The target was a bacterial CRM domain-containing protein, from a family known for binding RNA. Its site combined helices and loops, with several glutamates lying among hydrophobic side chains.

Target sequence: MKLSGKEKRKLRAAGNRLKPEVWIGKEGISEGVAETIENSFQTKELVKIKLQENCSLDKNEAAQILAQMITAQVVQIIGNTILLYRPLPEQAEEFLRCCGFLFRTYPKIHQTGG

Starting nanobody: QVQLQESGGGLVQAGGSLRLSCAASGSVFWIKSMGWYRQAPGKLRELVAAIIGRRIPEYADSVKGRFTISRDNAKNTVYLQMNSLKAEDTAVYYCNAEVFQGTKLGDYWGQGTQVTVSS

Every structure and binding effect described here was computed, and none was measured. Numbering runs sequentially along each chain, without an antibody scheme.

At the start, the nanobody's CDR1 loop lay against target Glu31 and Met69, CDR2 reached from Glu35 toward Leu96, and CDR3 met Ile65, Gln68 and Met69. Each design was made from the best so far, called the parent.

The first design combined Gly53Asp and Arg55Leu in CDR2. Gly53 had grazed target Glu38, while Arg55 formed a salt bridge with it and sat near the like-charged target Arg86. The prediction was about level with the parent, which stayed. Asp53 hydrogen-bonded to target Thr71, but Leu55 made only glancing contacts, so gain and loss may have cancelled.

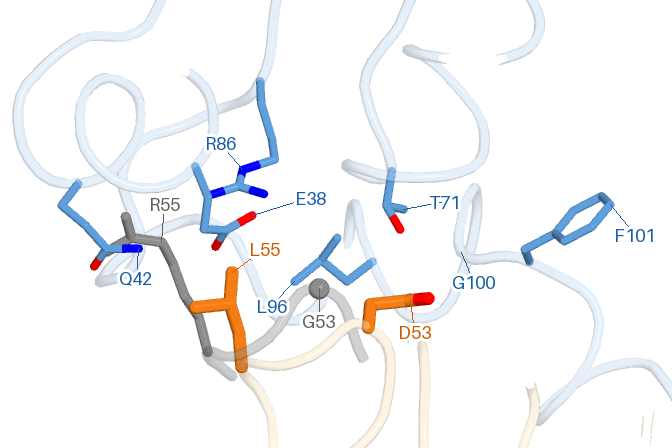
Gly53Asp and Arg55Leu, with old side chains in gray, new ones in orange, and target residues including Glu38, Thr71 and Arg86 in blue. These views use one predicted model apiece and draw its polar contacts as dashes; only those that persist from model to model count as bonds in the text.

Trp30Phe and Lys32Ser came together in CDR1. Trp30 had touched target Glu31, Ala34, Glu35 and Met69, hydrogen-bonding to the Met69 backbone, and Lys32 had bonded to the target's Gln68 backbone. This design came out behind in the prediction. It could not be placed reliably on the target, leaving the cause uncertain.

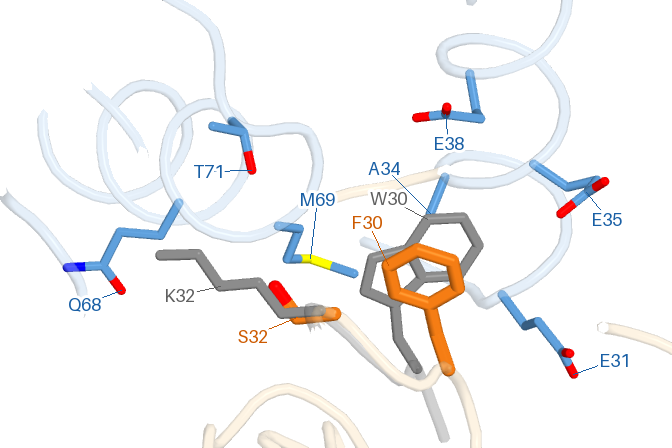
Trp30Phe and Lys32Ser, laid onto the parent's pose beside target Glu35, Gln68 and Met69.

Another design paired Trp30Thr, at that tryptophan beside target Met69, with Ala50Leu, at a CDR2 position without a lasting contact. It was inferior by the score. The nanobody shifted, with Thr30 meeting target Ile29, Ser30, Glu31 and Met69, and Leu50 finding no steady partner. Losing the tryptophan's ring and hydrogen bond may have contributed.

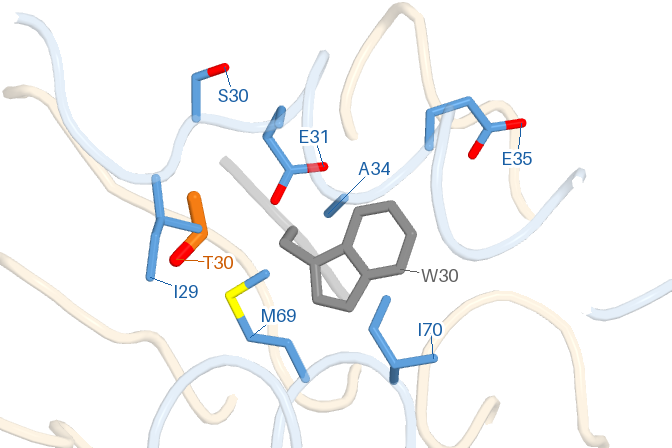
Trp30Thr near target Ile29, Ser30, Glu31 and Met69.

Arg54Asn and Arg55Tyr replaced the CDR2 arginines that formed salt bridges with target Glu35 and Glu38, respectively. The pair was predicted to bind more tightly, and both edits were carried forward. In a shifted pose, Asn54 only brushed the target, while Tyr55 lay against target Arg86, Ala92 and Leu96 and hydrogen-bonded to the Pro87 backbone. Binder Ser33 and Ala50 also reached target Phe103. A neutral ring plausibly suited the Arg86 neighborhood better than another positive charge, though neither edit was tested alone.

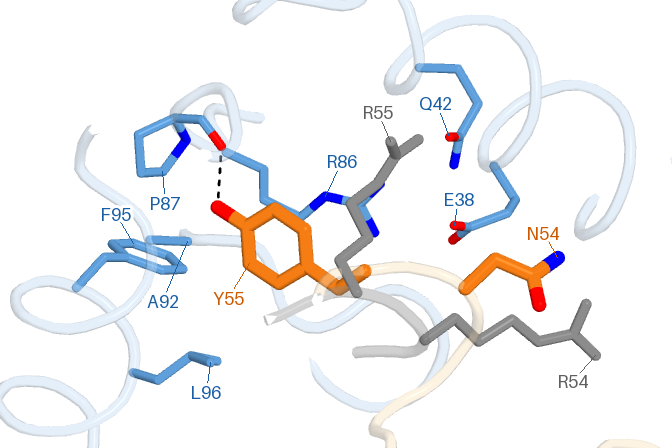
Arg54Asn and Arg55Tyr with target Glu38, Arg86, Pro87 and Leu96.

Next came Trp30Lys with Asn96Asp in CDR3. Trp30 now rested on target Ala34, Glu35, Glu38 and Met69, and Asn96 hydrogen-bonded to target Lys108. The edits were predicted to diminish binding. Lys30 gained a salt bridge to target Glu38 but lost the bond to the Met69 backbone, and Asp96 held no steady contact. The new charge pair apparently could not repay those losses.

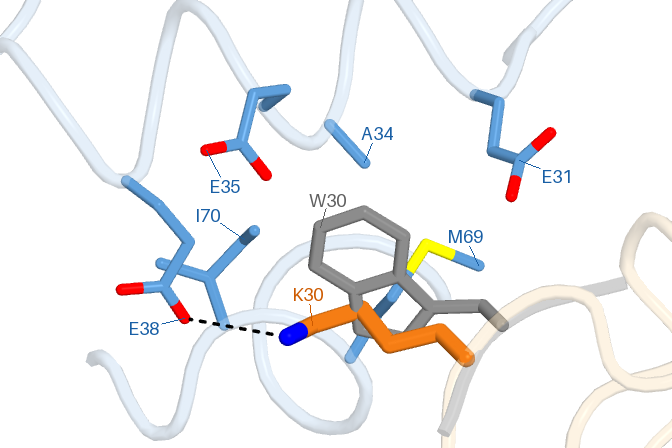
Trp30Lys beside target Ala34, Glu38 and Met69.

In CDR3, Glu98Ile changed a residue touching target Phe103, and Gly106Phe changed one with no stable partner. The design fell far behind in the prediction. Ile98 met target Leu102 instead, Phe106 remained unengaged, and binder Asp107 lost its salt bridge to target Lys108 as the pose moved. The hydrophobic replacements may have disturbed the loop's shape.

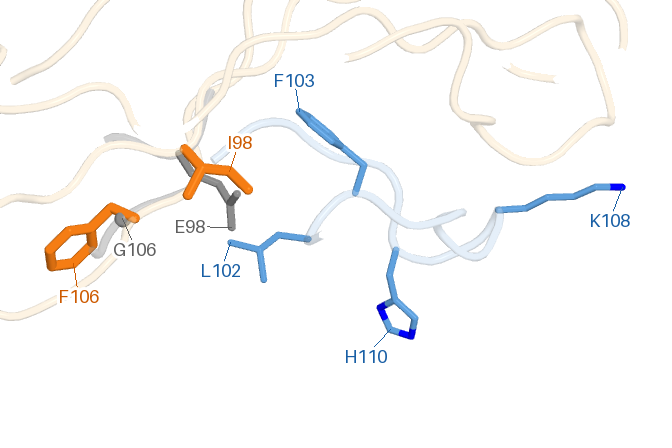
Glu98Ile and Gly106Phe with target Leu102, Phe103 and Lys108.

Trp30Phe was then tried alone, replacing the indole that spanned target Ala34, Glu35, Glu38 and Met69. It was predicted to bind more weakly. Phe30 kept only Ala34 and Met69, and its ring had no NH to donate to the target backbone. Being aromatic was apparently insufficient here: tryptophan's size, its hydrogen bond or both seemed to matter.

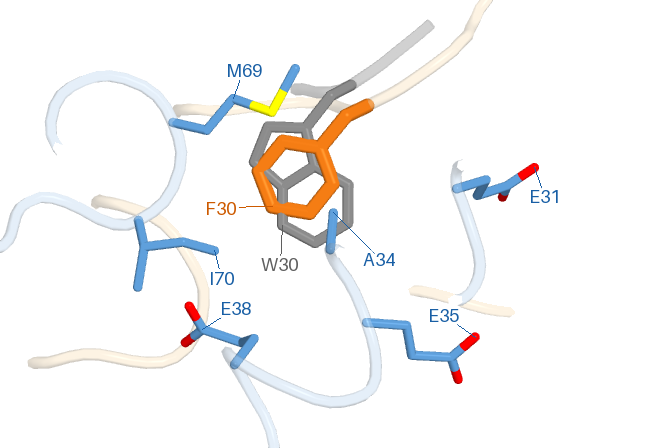
Trp30Phe among target Ala34, Glu35, Glu38 and Met69.

Gly53Asn added a side chain where the parent's CDR2 had no persistent contact. It came out ahead in the prediction and became the parent. Asn53 nestled against target Glu38 and Ile70 and hydrogen-bonded to Thr71 and the Met69 backbone. Its amide probably filled a polar gap. Unlike the aspartate tried earlier, it could donate a hydrogen bond to a backbone carbonyl.

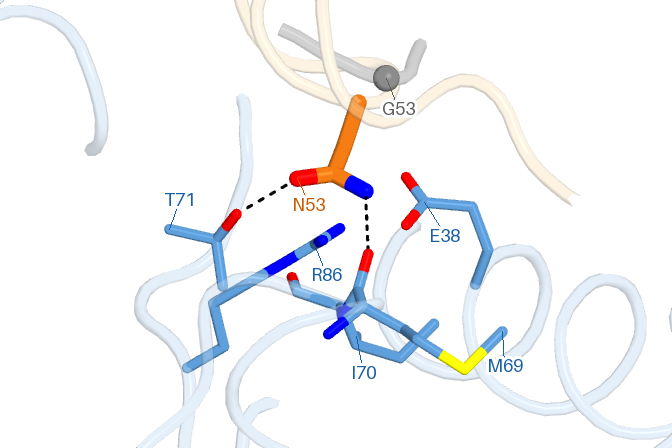
Gly53Asn with target Glu38, Met69, Ile70 and Thr71.

Phe100Trp enlarged the CDR3 ring lying on target Gln68 and Met69. By the score, it was inferior to the parent. Trp100 touched the same residues, and although binder Tyr55 lost a hydrogen bond to target Arg86, the contacts offered no clear explanation.

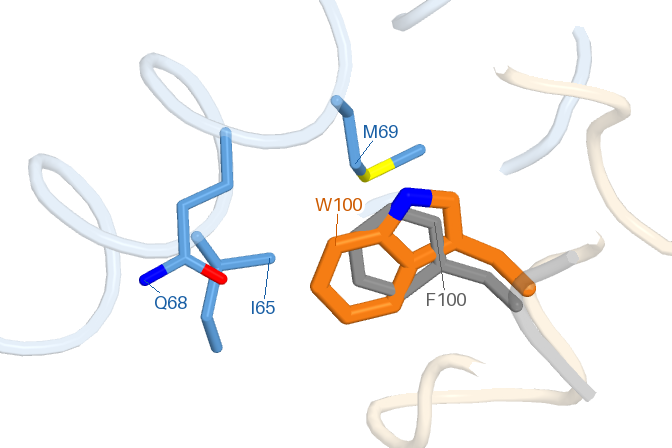
Phe100Trp beside target Ile65, Gln68 and Met69.

Ile56Tyr changed a CDR2 residue that touched only target Pro89. The edit was predicted to boost binding and was kept. Tyr56 reached target Ala92, Glu93, Leu96 and Leu102 and hydrogen-bonded to Glu93, while neighboring Tyr55 added packing against target Pro87 and Phe95. Tyrosine likely suited this mixed surface by offering a ring to the leucines and a hydroxyl to the glutamate.

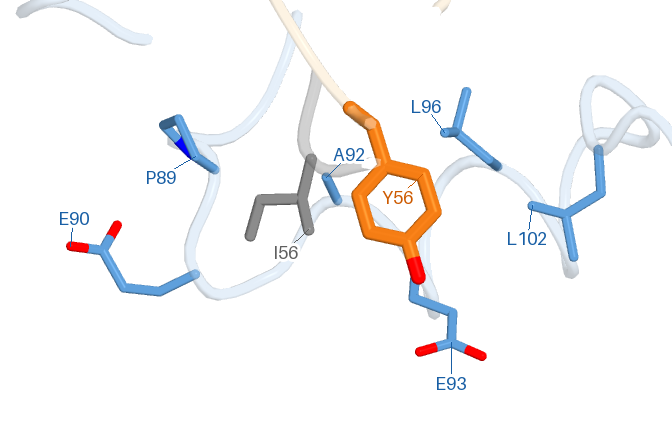
Ile56Tyr with target Pro89, Glu93, Leu96 and Leu102.

Tyr56Arg put a positive charge in place of that ring, beside target Glu93 and the leucines. Predicted binding weakened. Arg56 formed a salt bridge with Glu93 but gave up the hydrophobic contacts, suggesting that covering this patch was worth more than pairing charges.

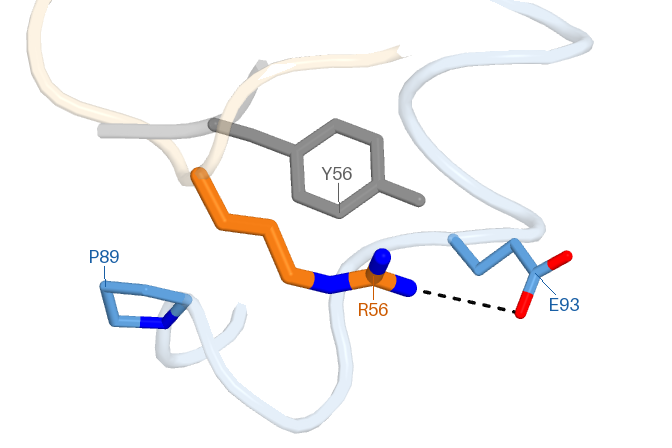
Tyr56Arg near target Pro89 and Glu93, with the parent laid onto the new pose.

Tyr56Arg was also combined with Val28Ser in CDR1. Tyr56 had covered the patch around target Leu96, whereas Val28 had no regular partner. This design was far inferior by the score. Arg56 merely skimmed target Pro89 and Glu90, Ser28 grazed target Glu31, and binder Phe29 lost its packing as the pose changed. Disruption of both loops may explain the size of the drop.

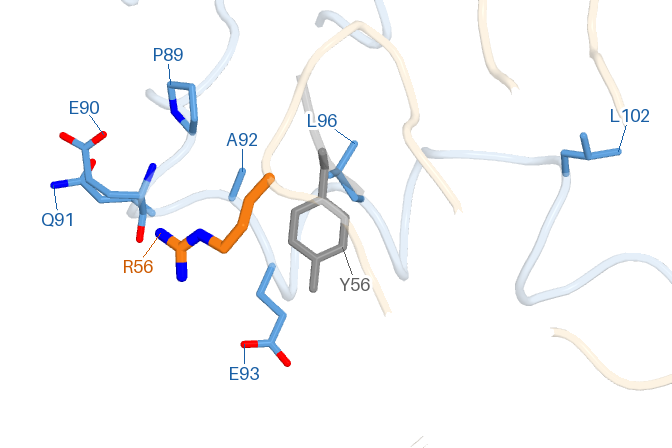
Tyr56Arg with target Pro89, Glu90, Glu93 and Leu96.

Asn54Asp and Tyr59Asp made CDR2 more acidic. Asn54 had hydrogen-bonded through its backbone to target Glu38 and Gln42, and Tyr59 had lightly touched target Arg104. The prediction was essentially unchanged, and the parent stayed. Asp54 kept those bonds despite the like charge of Glu38, probably because they did not depend on the side chain, and Asp59 remained peripheral.

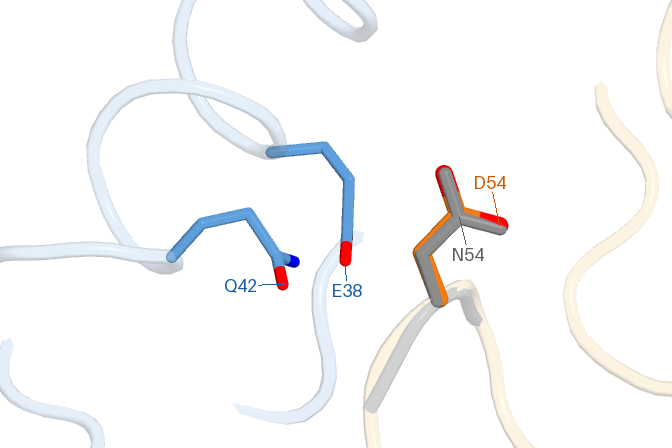
Asn54Asp beside target Glu38 and Gln42.

Tyr55Asn and Phe100His altered the rings that lay, respectively, among target Arg86, Pro87, Pro89, Ala92, Phe95 and Leu96, and on target Gln68 and Met69. The design was predicted to bind far more weakly. His100 kept its partners, but Asn55 left its pocket for a hydrogen bond to target Gln42, and the pose shifted. The vacated pocket seemed a likely cause, though the edits were not separated.

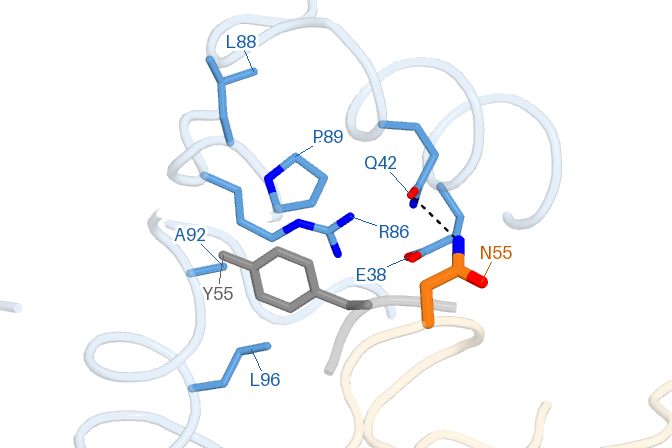
Tyr55Asn with target Gln42, Arg86, Pro89 and Leu96.

Ser33Phe enlarged a small CDR1 residue resting against target Phe103. It came out far behind in the prediction. Phe33 contacted target Leu102, which binder Tyr56 no longer reached, and binder Glu58 lost its hydrogen bonds to the target backbone at Phe103 and Arg104. The ring probably crowded this target loop out of position.

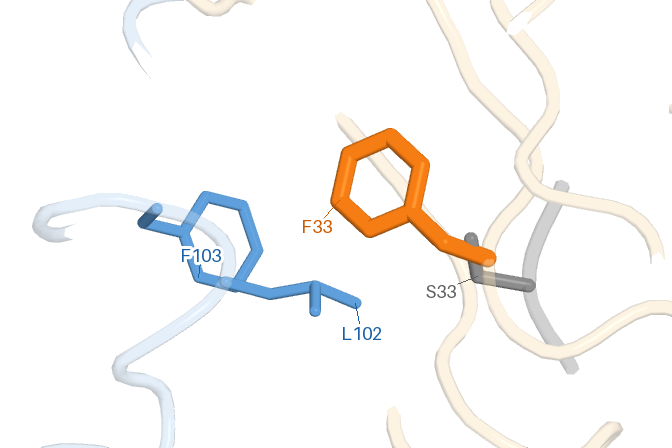
Ser33Phe beside target Leu102 and Phe103.

Asn54Arg and Tyr55Arg restored the original arginines, replacing residues that met target Glu38 and Gln42 and the pocket by Arg86. Together they were predicted to diminish binding. The nanobody moved, with Arg54 forming a salt bridge to target Glu31 and Arg55 lying on target Glu38 and Gln42. Again, a charge pair seemed a poor exchange for a filled pocket.

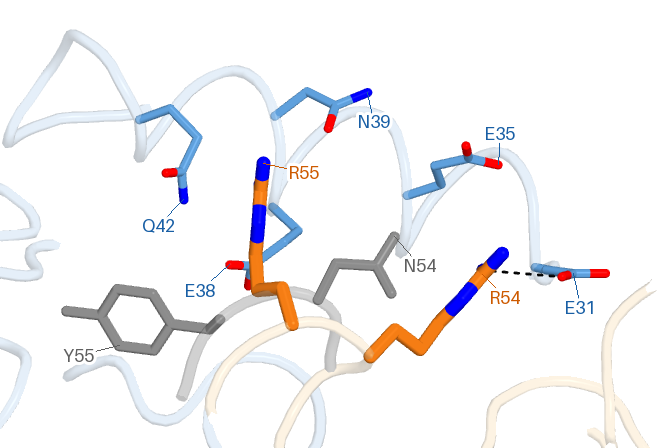
Asn54Arg and Tyr55Arg near target Glu31, Glu38 and Gln42, with the parent laid onto the new pose.

The best design overall carried Gly53Asn, Arg54Asn, Arg55Tyr and Ile56Tyr, all in CDR2. It was far superior to the start by the score, and its interface was modelled with confidence.

Final sequence: QVQLQESGGGLVQAGGSLRLSCAASGSVFWIKSMGWYRQAPGKLRELVAAIINNYYPEYADSVKGRFTISRDNAKNTVYLQMNSLKAEDTAVYYCNAEVFQGTKLGDYWGQGTQVTVSS

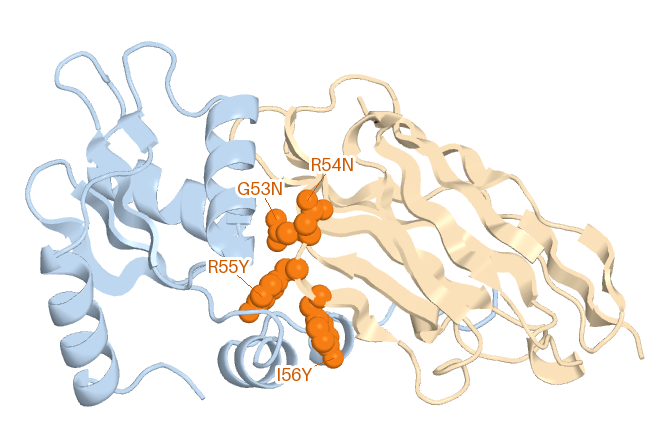
The final complex, with the target in pale blue, the nanobody in pale orange and the side chains that differ from the start as orange spheres.

For this target, the predictions favored aromatic side chains that could both pack and hydrogen-bond: binder Trp30 against target Ala34 and Met69, Tyr55 between target Arg86 and Leu96, and Tyr56 across target Glu93, Leu96 and Leu102. They also favored a small amide at binder position 53, facing target Thr71, and a small residue at position 33, leaving room for the target loop held by binder Glu58. Binder Phe29 and Phe100 added packing around target Met69, while position 54 accepted asparagine or aspartate.

The predictions argued against adding bulk at binder positions 33 or 100, against making 98 and 106 hydrophobic together, and against trading the rings at 30, 55 or 56 for positive charges, however inviting the target's glutamates looked.